Side-chain substitutions in a nanobody against an Ahrensia zinc-dependent protease

The site on this Zn-dependent protease from Ahrensia posed a problem of mixed chemistry. Its helices and loops carried many carboxylates among aliphatic and aromatic side chains, so a binder had to cover nonpolar surface without leaving the neighbouring acids buried and unpaired.

Target sequence: MAIEDTTKDWADRFAPDITTLEGIAHLAYAALPQEFRTLTANVPIHISEFPSEDITDDLGLESPFDILGLFEGEGASGKWTPGKKSSGNKLTLFRRAILDYWCENDETLHDIITHIIINELGMHYGLSEIQIADIENALD

Starting nanobody: DVQLQESGGGLVQAGGSLRLSCAASGSFFSMSSVGWWRQAPGKEREFVARIDRFGQRSLADSVKGRFTISIDSAENTLALQMNRLKPEDTAVYYCFAVDEVEYWGQGTQVTVSS

The predicted pose of the binder on its target:
Amino acid sequence: MAIEDTTKDWADRFAPDITTLEGIAHLAYAALPQEFRTLTANVPIHISEFPSEDITDDLGLESPFDILGLFEGEGASGKWTPGKKSSGNKLTLFRRAILDYWCENDETLHDIITHIIINELGMHYGLSEIQIADIENALD
Amino acid sequence: DVQLQESGGGLVQAGGSLRLSCAASGSFFSMSSVGWWRQAPGKEREFVARIDRFGQRSLADSVKGRFTISIDSAENTLALQMNRLKPEDTAVYYCFAVDEVEYWGQGTQVTVSS
């Protein structure tokens, strides 16, 4: 029985860091349907530990753990303002909130990150609630 | 399957507040998304606020800073606190919940007088 070997492997591990979550996010996005990826192709995905206090205050959050990902920008209407160049659309994932959710729920980091990406990008790129749910269900 | 019933609508003067509630026959926590949409006369239904499966809140730009969305887990009710109401907020407000299908309430009228 390999139970003791599995325990020993975890005893020497550190929690997934930002670089690990970046890798998972890259793989998760690449596995999404091509139509979705074409629609959202210009959105960089970043990992941070927590949202800034400005973001927390603007959203009225009681805790920085209340948000797992945040889309910033104009989404589907990301037309350029005269005199301004912008890759203003970005998605930031928040490592500490993601790990906290992961610890409390029976889901993989891959699935959690996949669902955050679909929900945040889908919402801001004009997908309906049912279209978002359909994408999520198709990947399961 | 899931039935949604809104309450708390009514007539209020501009600058006032209202709190909408939505009761559900099933758990809000089993849904991919729950929230509120509204429809003004002669207009299409528009997004107001949602809570996703992670508990993360999203609000439309037009209500950000004025409206707050929450779930009361003890009562299994979804709430929309609406402050600093404007006549533009006049609409029928619909509770929704989404999993594999969409569930919608019957709507509750909110009228904001100037």

All structures were computed, and every gain, loss or retention of binding was likewise predicted rather than measured. Residues are numbered sequentially along each chain, not by an antibody scheme.

In the starting model, the binder's CDR2 supplied most contacts, with support from CDR1, CDR3 and framework F47. Each trial was made on the incumbent, the best design up to that point.

Trial 1. S32->N + Q56->N scored below the starting design. Binder S32 in CDR1 had only grazed target E136, whereas Q56 in CDR2 had rested on target I67 and hydrogen-bonded to E120 and the backbone of L68 and G69. The variant had no reliable pose, so the fate of those bonds was unknown.

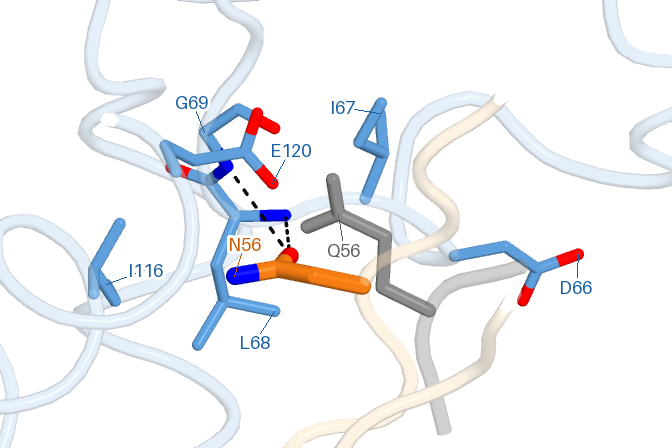
Binder Q56->N, with the old side chain in gray, the new one in orange and target residues, including I67, L68, G69 and E120, in blue. Throughout, dashed lines are the polar contacts of just the one model drawn; the description keeps to bonds found in a majority of the models.

Trial 2. R50->W + F54->D was predicted to be deleterious. Binder R50 had formed a salt bridge with target E129, hydrogen-bonded to N119 and lain against M123. Binder F54 had nestled among target L68, Y101, I112, H115 and I116. No dependable complex emerged, but removing a counter-ion and putting a carboxylate in a largely nonpolar pocket were both plausible costs.

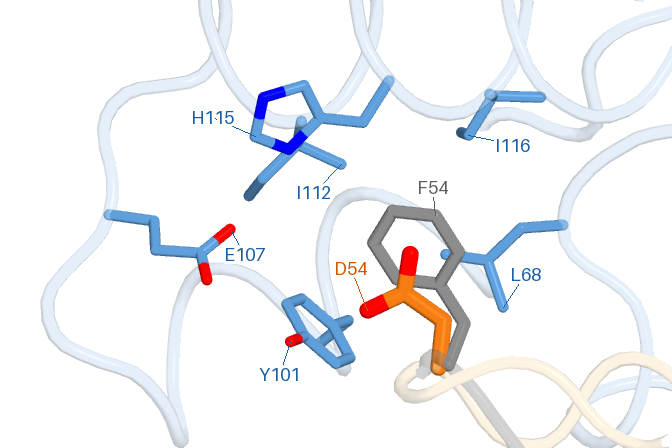
Binder F54->D, laid onto the earlier pose, with target L68, Y101, I112, H115 and I116.

Trial 3. R53->Y + E102->S scored below the incumbent. Binder R53 had paired with target E107 and hydrogen-bonded to H115, while E102 in the binder's CDR3 had leaned on target I130. Tyrosine lacks the charge for that pairing and serine has little reach, although the variant's placement was too uncertain to confirm either explanation.

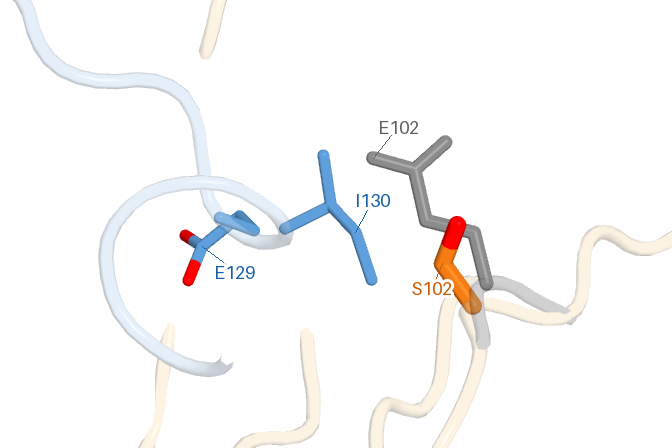
Binder E102->S, superimposed on the earlier pose, beside target E129 and I130.

Trial 4. For R53->Q + F96->R, the predicted effect was deleterious. Glutamine removed the charge that had faced target E107, and arginine replaced a CDR3 ring that had lain against target E129. A new cation near that acid might have seemed attractive, but the model gave no trustworthy pose in which to look for a salt bridge.

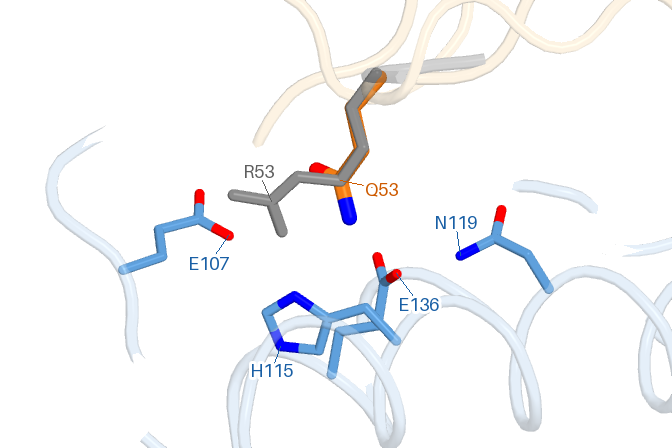
Binder R53->Q, laid onto the earlier pose, with target E107, H115, N119 and E136.

Trial 5. V98->L + D99->I, both in CDR3, scored below the incumbent. Binder V98 had sat against target E129, and D99 had only brushed target A133 and N137. The variant could not be placed with confidence. Extra hydrocarbon may have been a poor match for this partly polar stretch of helix.

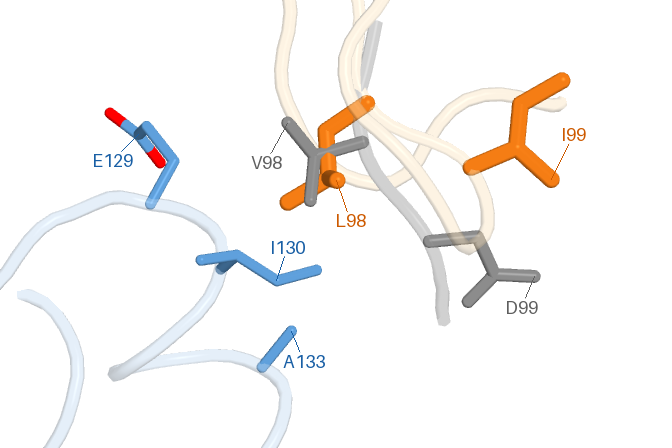
Binder V98->L + D99->I beside target E129, I130 and A133.

Trial 6. R57->M + V98->T was predicted to be deleterious, leaving the starting design as the incumbent. Binder R57 had held no steady contact, and threonine kept roughly the shape of the valine that met target E129 while adding a hydroxyl. With no settled pose for the variant, the contacts did not explain the loss.

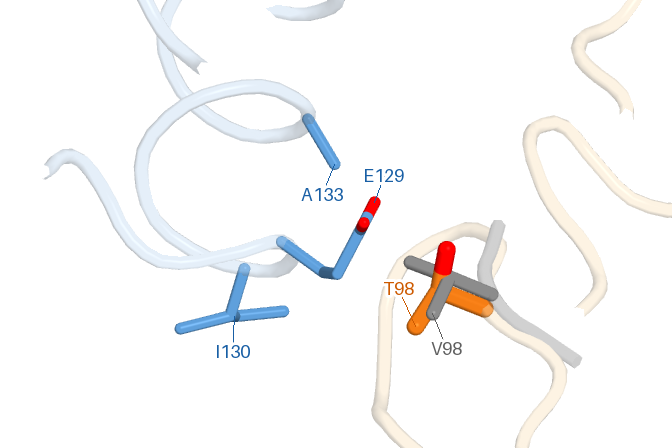
Binder V98->T near target E129, I130 and A133.

Trial 7. S32->N + F54->Y + G55->R was predicted to be neutral and was not retained. Binder G55 had barely reached target D66, whereas R55 formed salt bridges with target D100 and E104. Binder Y54 added a hydrogen bond to target E107 but gave up L68 and I116, and binder N32 only skimmed target A133 and N137. Elsewhere, binder D52 and S58 gained bonds to target H115 and E120, respectively, while binder R53 lost both its partners and Q56 left target I67. Gains and losses apparently cancelled.

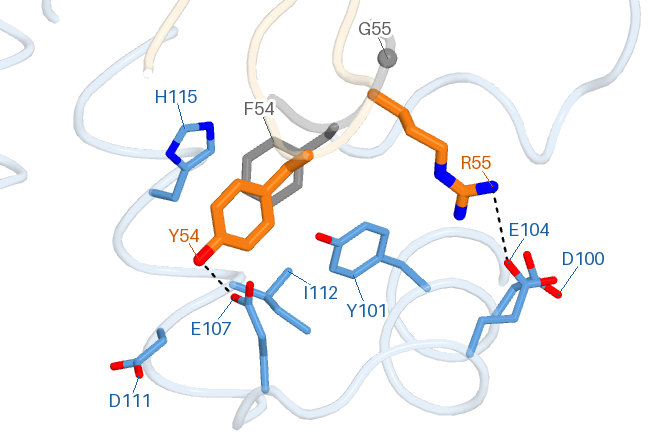
Binder F54->Y + G55->R with target D100, Y101, E104, E107, I112 and H115.

Trial 8. S32->N + G55->R + R57->M scored above the incumbent and replaced it. This time binder N32 lay on target A133 and hydrogen-bonded to E136 and N137, as suits an amide that can both donate and accept. Binder M57 found a nonpolar partner in target L61, R55 merely grazed target D66, and binder W37 gained packing and a hydrogen bond with target E129. The new contacts at positions 32 and 57 offered a likely explanation, though neither substitution was tested alone.

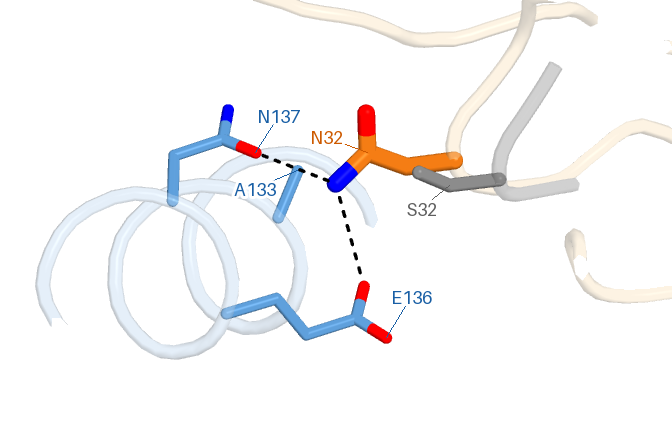
Binder S32->N beside target A133, E136 and N137.

Trial 9. D52->L + L59->F scored far below the new incumbent. Binder D52 had been in marginal contact with target N119, as had binder L59 with the target's own L59. Such light contacts did not account for so large a loss. The bulkier side chains may have lacked room, but there was no reliable pose to check.

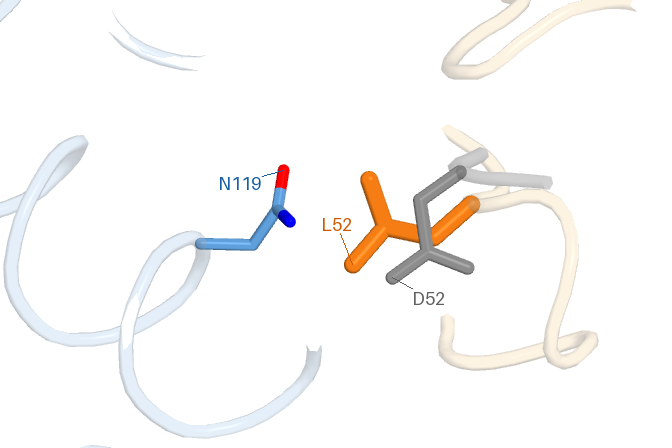
Binder D52->L next to target N119.

Trial 10. Q56->W + E100->A was predicted to be strongly deleterious. Binder Q56 had hydrogen-bonded to the backbone of target L68 and G69, while binder E100 had scarcely touched target I130 and N137. The variant found no convincing placement. An indole could have been hard to fit where a slim amide had met the loop, though the alanine may also have contributed.

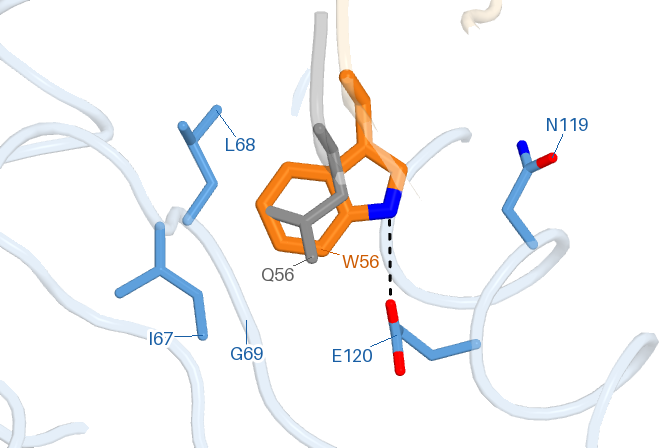
Binder Q56->W with target I67, L68, G69, N119 and E120.

Trial 11. With S33->K + R53->Y + Q56->I, the design scored far below the incumbent. All three binder residues had made polar contacts: S33 with target E129, R53 by now with target D140, and Q56 with the backbone of target L68 and G69. The new pose was uncertain, but tyrosine could not preserve a salt bridge, nor isoleucine a side-chain hydrogen bond, and lysine may have been too long for the serine's place.

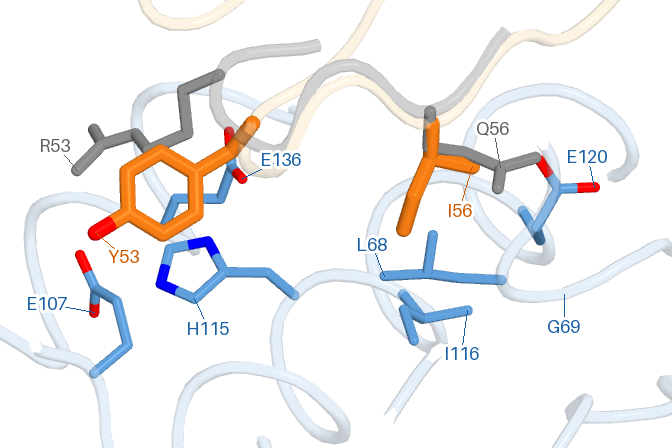
Binder Q56->I + R53->Y, overlaid on the earlier pose, with target L68, G69, E107, H115 and E120.

Trial 12. Q56->N + S58->N was predicted to be strongly beneficial, and both were carried forward. Binder N56 kept the bonds to the backbone of target L68 and G69, and added packing on L68 and a hydrogen bond to E120. Binder N58 bonded to target E120, as the serine had. The two chains' L59 residues came together, while binder W37 lost target E129 and binder E102 lost a bond to the target I130 backbone. Two short amides around one carboxylate may have improved the fit. Since Q56->N had been part of a losing pair in trial 1, its value probably depended on its surroundings.

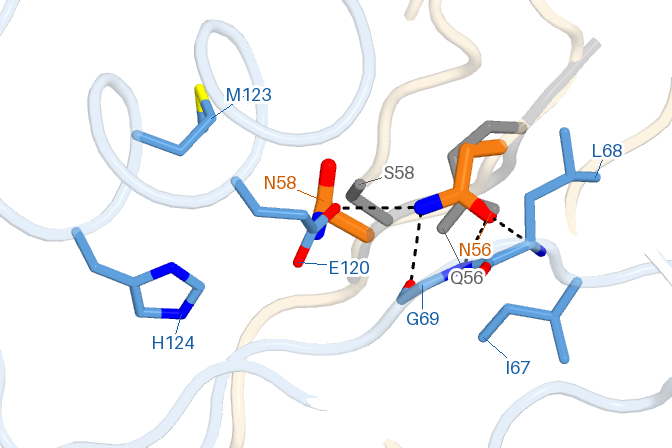
Binder Q56->N + S58->N with target L68, G69, E120, M123 and H124.

Trial 13. R53->W + F54->Y + E102->L scored far below the incumbent. Binder R53 had paired with target D140, F54 had lain among target Y101, E107, I112 and H115, and binder E102 had just reached target I130. No credible pose was obtained. The same tyrosine had appeared in a neutral combination, so suspicion fell more on the other substitutions, particularly the loss of the arginine's charge.

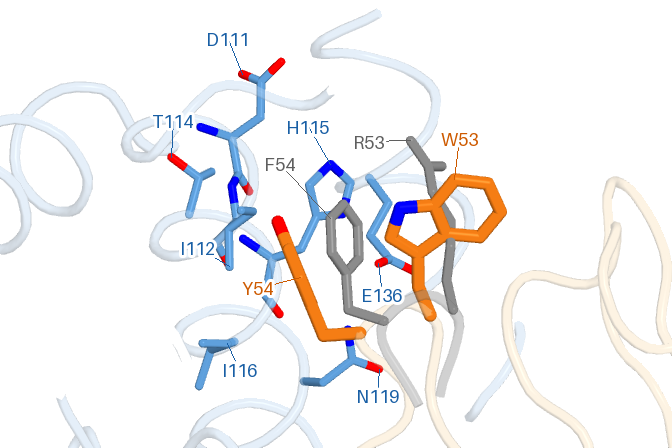
Binder F54->Y + R53->W, laid onto the earlier pose, with target I112, H115, I116, N119 and E136.

Trial 14. The pair R53->L + N56->S was predicted to be strongly deleterious. Leucine could not maintain the salt bridge to target D140, and serine was probably too short to span target E120 and the L68 and G69 backbone as asparagine had. The variant lacked a dependable pose, and the two effects could not be separated.

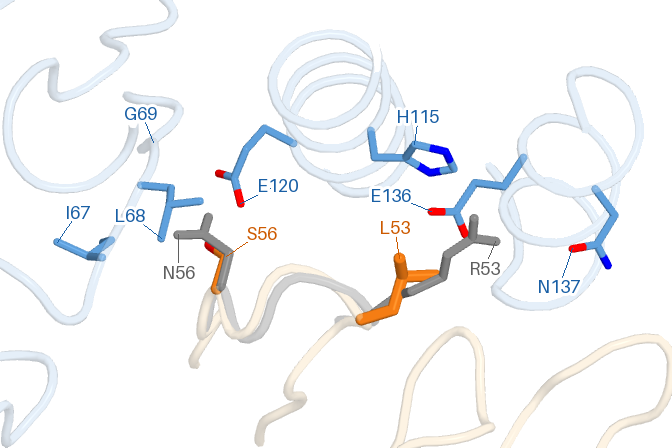
Binder N56->S + R53->L, superimposed on the earlier pose, with target L68, G69, H115, E120 and E136.

Trial 15. D52->S + F54->M scored above the incumbent and took its place. Binder S52 hydrogen-bonded to target N119, which the aspartate had only rested against. Binder M54 kept the ring's contacts with target Y101, E107, I112 and H115 and extended to D111. Binder R53 settled against target H115 and E136, and R55 against target Y101, although binder N56 let go of target L68 and G69. Removing a negative charge near an acidic surface may have helped, as may methionine's flexibility.

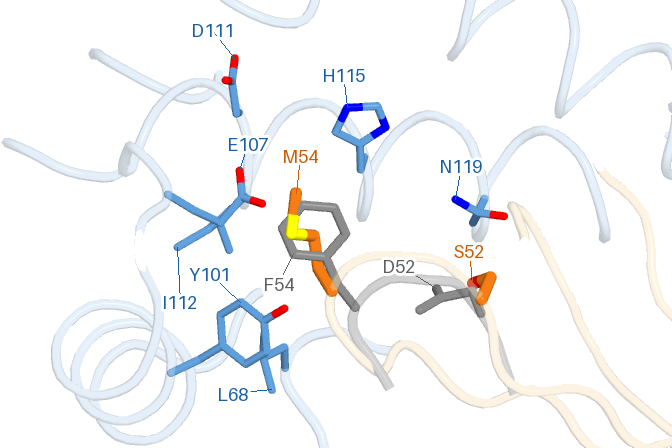
Binder F54->M + D52->S with target Y101, E107, D111, I112, H115 and N119.

Trial 16. M31->F + M54->G + V98->A was predicted to be strongly deleterious. Binder position 31 made no steady contact in either form. Glycine vacated the pocket that M54 had filled, barely meeting target L68 and Y101, and alanine traded the valine's packing on target I130 for a glancing contact with E129. Binder N56 regained its backbone partners, but N32 and S52 lost their bonds to target E136 and N119, respectively. Lost nonpolar packing was the simplest interpretation.

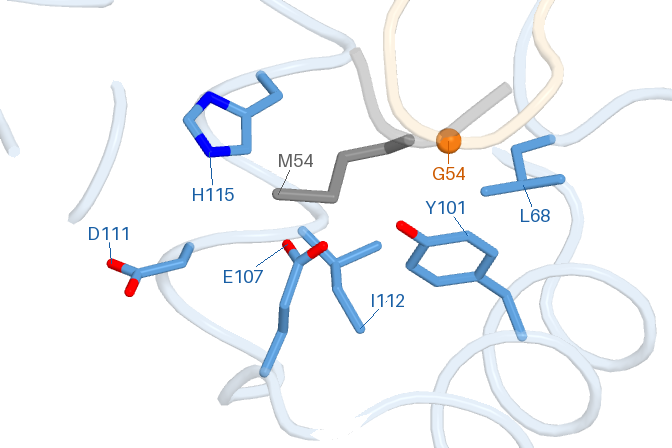
Binder M54->G among target L68, Y101, E107, D111, I112 and H115.

Trial 17. R50->A + N58->S scored far below the incumbent. Binder R50 had tied together target N119, M123 and E129, and binder N58 had hydrogen-bonded to target E120. The variant could not be positioned reliably. Serine at 58 had reached that glutamate in earlier models, so truncating the arginine seemed the likelier cause, though it was not isolated.

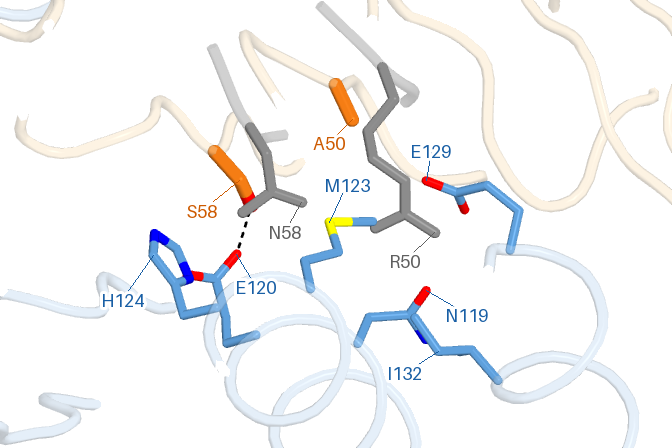
Binder R50->A + N58->S with target N119, E120, M123 and E129.

Trial 18. F28->L + M54->Y was predicted to be beneficial and was kept. Binder position 28 had no steady target contact before or after. Binder Y54 retained packing on target Y101, E107, I112 and H115, gave up D111 and hydrogen-bonded to E107. The backbone of binder R53 gained a bond to target Y101, and R55 spread onto target D66 and L68. In exchange, binder S52 lost its bond to target N119, and R50 and R53 lost packing on target E129 and H115, respectively. A ring tipped with a hydroxyl plausibly suited this acid-edged pocket, although an indirect effect of the leucine remained possible.

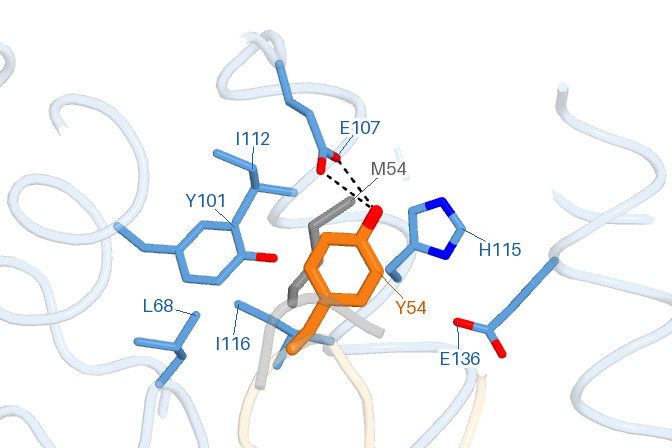
Binder M54->Y with target L68, Y101, E107, I112 and H115.

The design from trial 18 was the best overall and scored far above the start. It carried F28->L + S32->N + D52->S + F54->Y + G55->R + Q56->N + R57->M + S58->N.

Final sequence: DVQLQESGGGLVQAGGSLRLSCAASGSLFSMNSVGWWRQAPGKEREFVARISRYRNMNLADSVKGRFTISIDSAENTLALQMNRLKPEDTAVYYCFAVDEVEYWGQGTQVTVSS

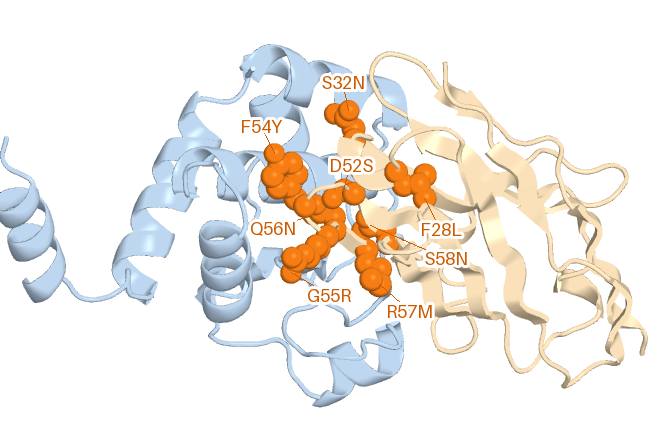
The whole final complex, with the target in pale blue, the binder in pale orange and the side chains that differ from the start as orange spheres.

The predictions favored an interface carried by CDR2, with nonpolar packing set beside partners for the target's acids. Binder position 54 called for a large, uncharged side chain against target Y101, I112 and H115. Phenylalanine, methionine and tyrosine all served, with tyrosine also bonding to target E107. Arginine at binder position 50 joined target N119, M123 and E129, and arginine at 55 ultimately paired with target E104 and bonded to the F65 backbone. Asparagines at binder positions 56 and 58 shared target E120, methionine at 57 covered target L61 and I67, and a small serine at 52 fitted against target N119.

Around that core, the models favored an amide at binder position 32 for target E136 and N137, and serine at 33 for target E129. Binder F47 remained on target M123, and binder F96, V98 and E102 lay along target E129 and I130.

The predictions argued against an acid or glycine at binder position 54, bulky hydrophobic residues at 52 or 56, and replacing R50, R53 or V98. Every variant lacking R53 scored lower, although its partners shifted and its final backbone contact did not explain that preference. Because substitutions always came in groups, these preferences applied most securely to the combinations in which they were seen.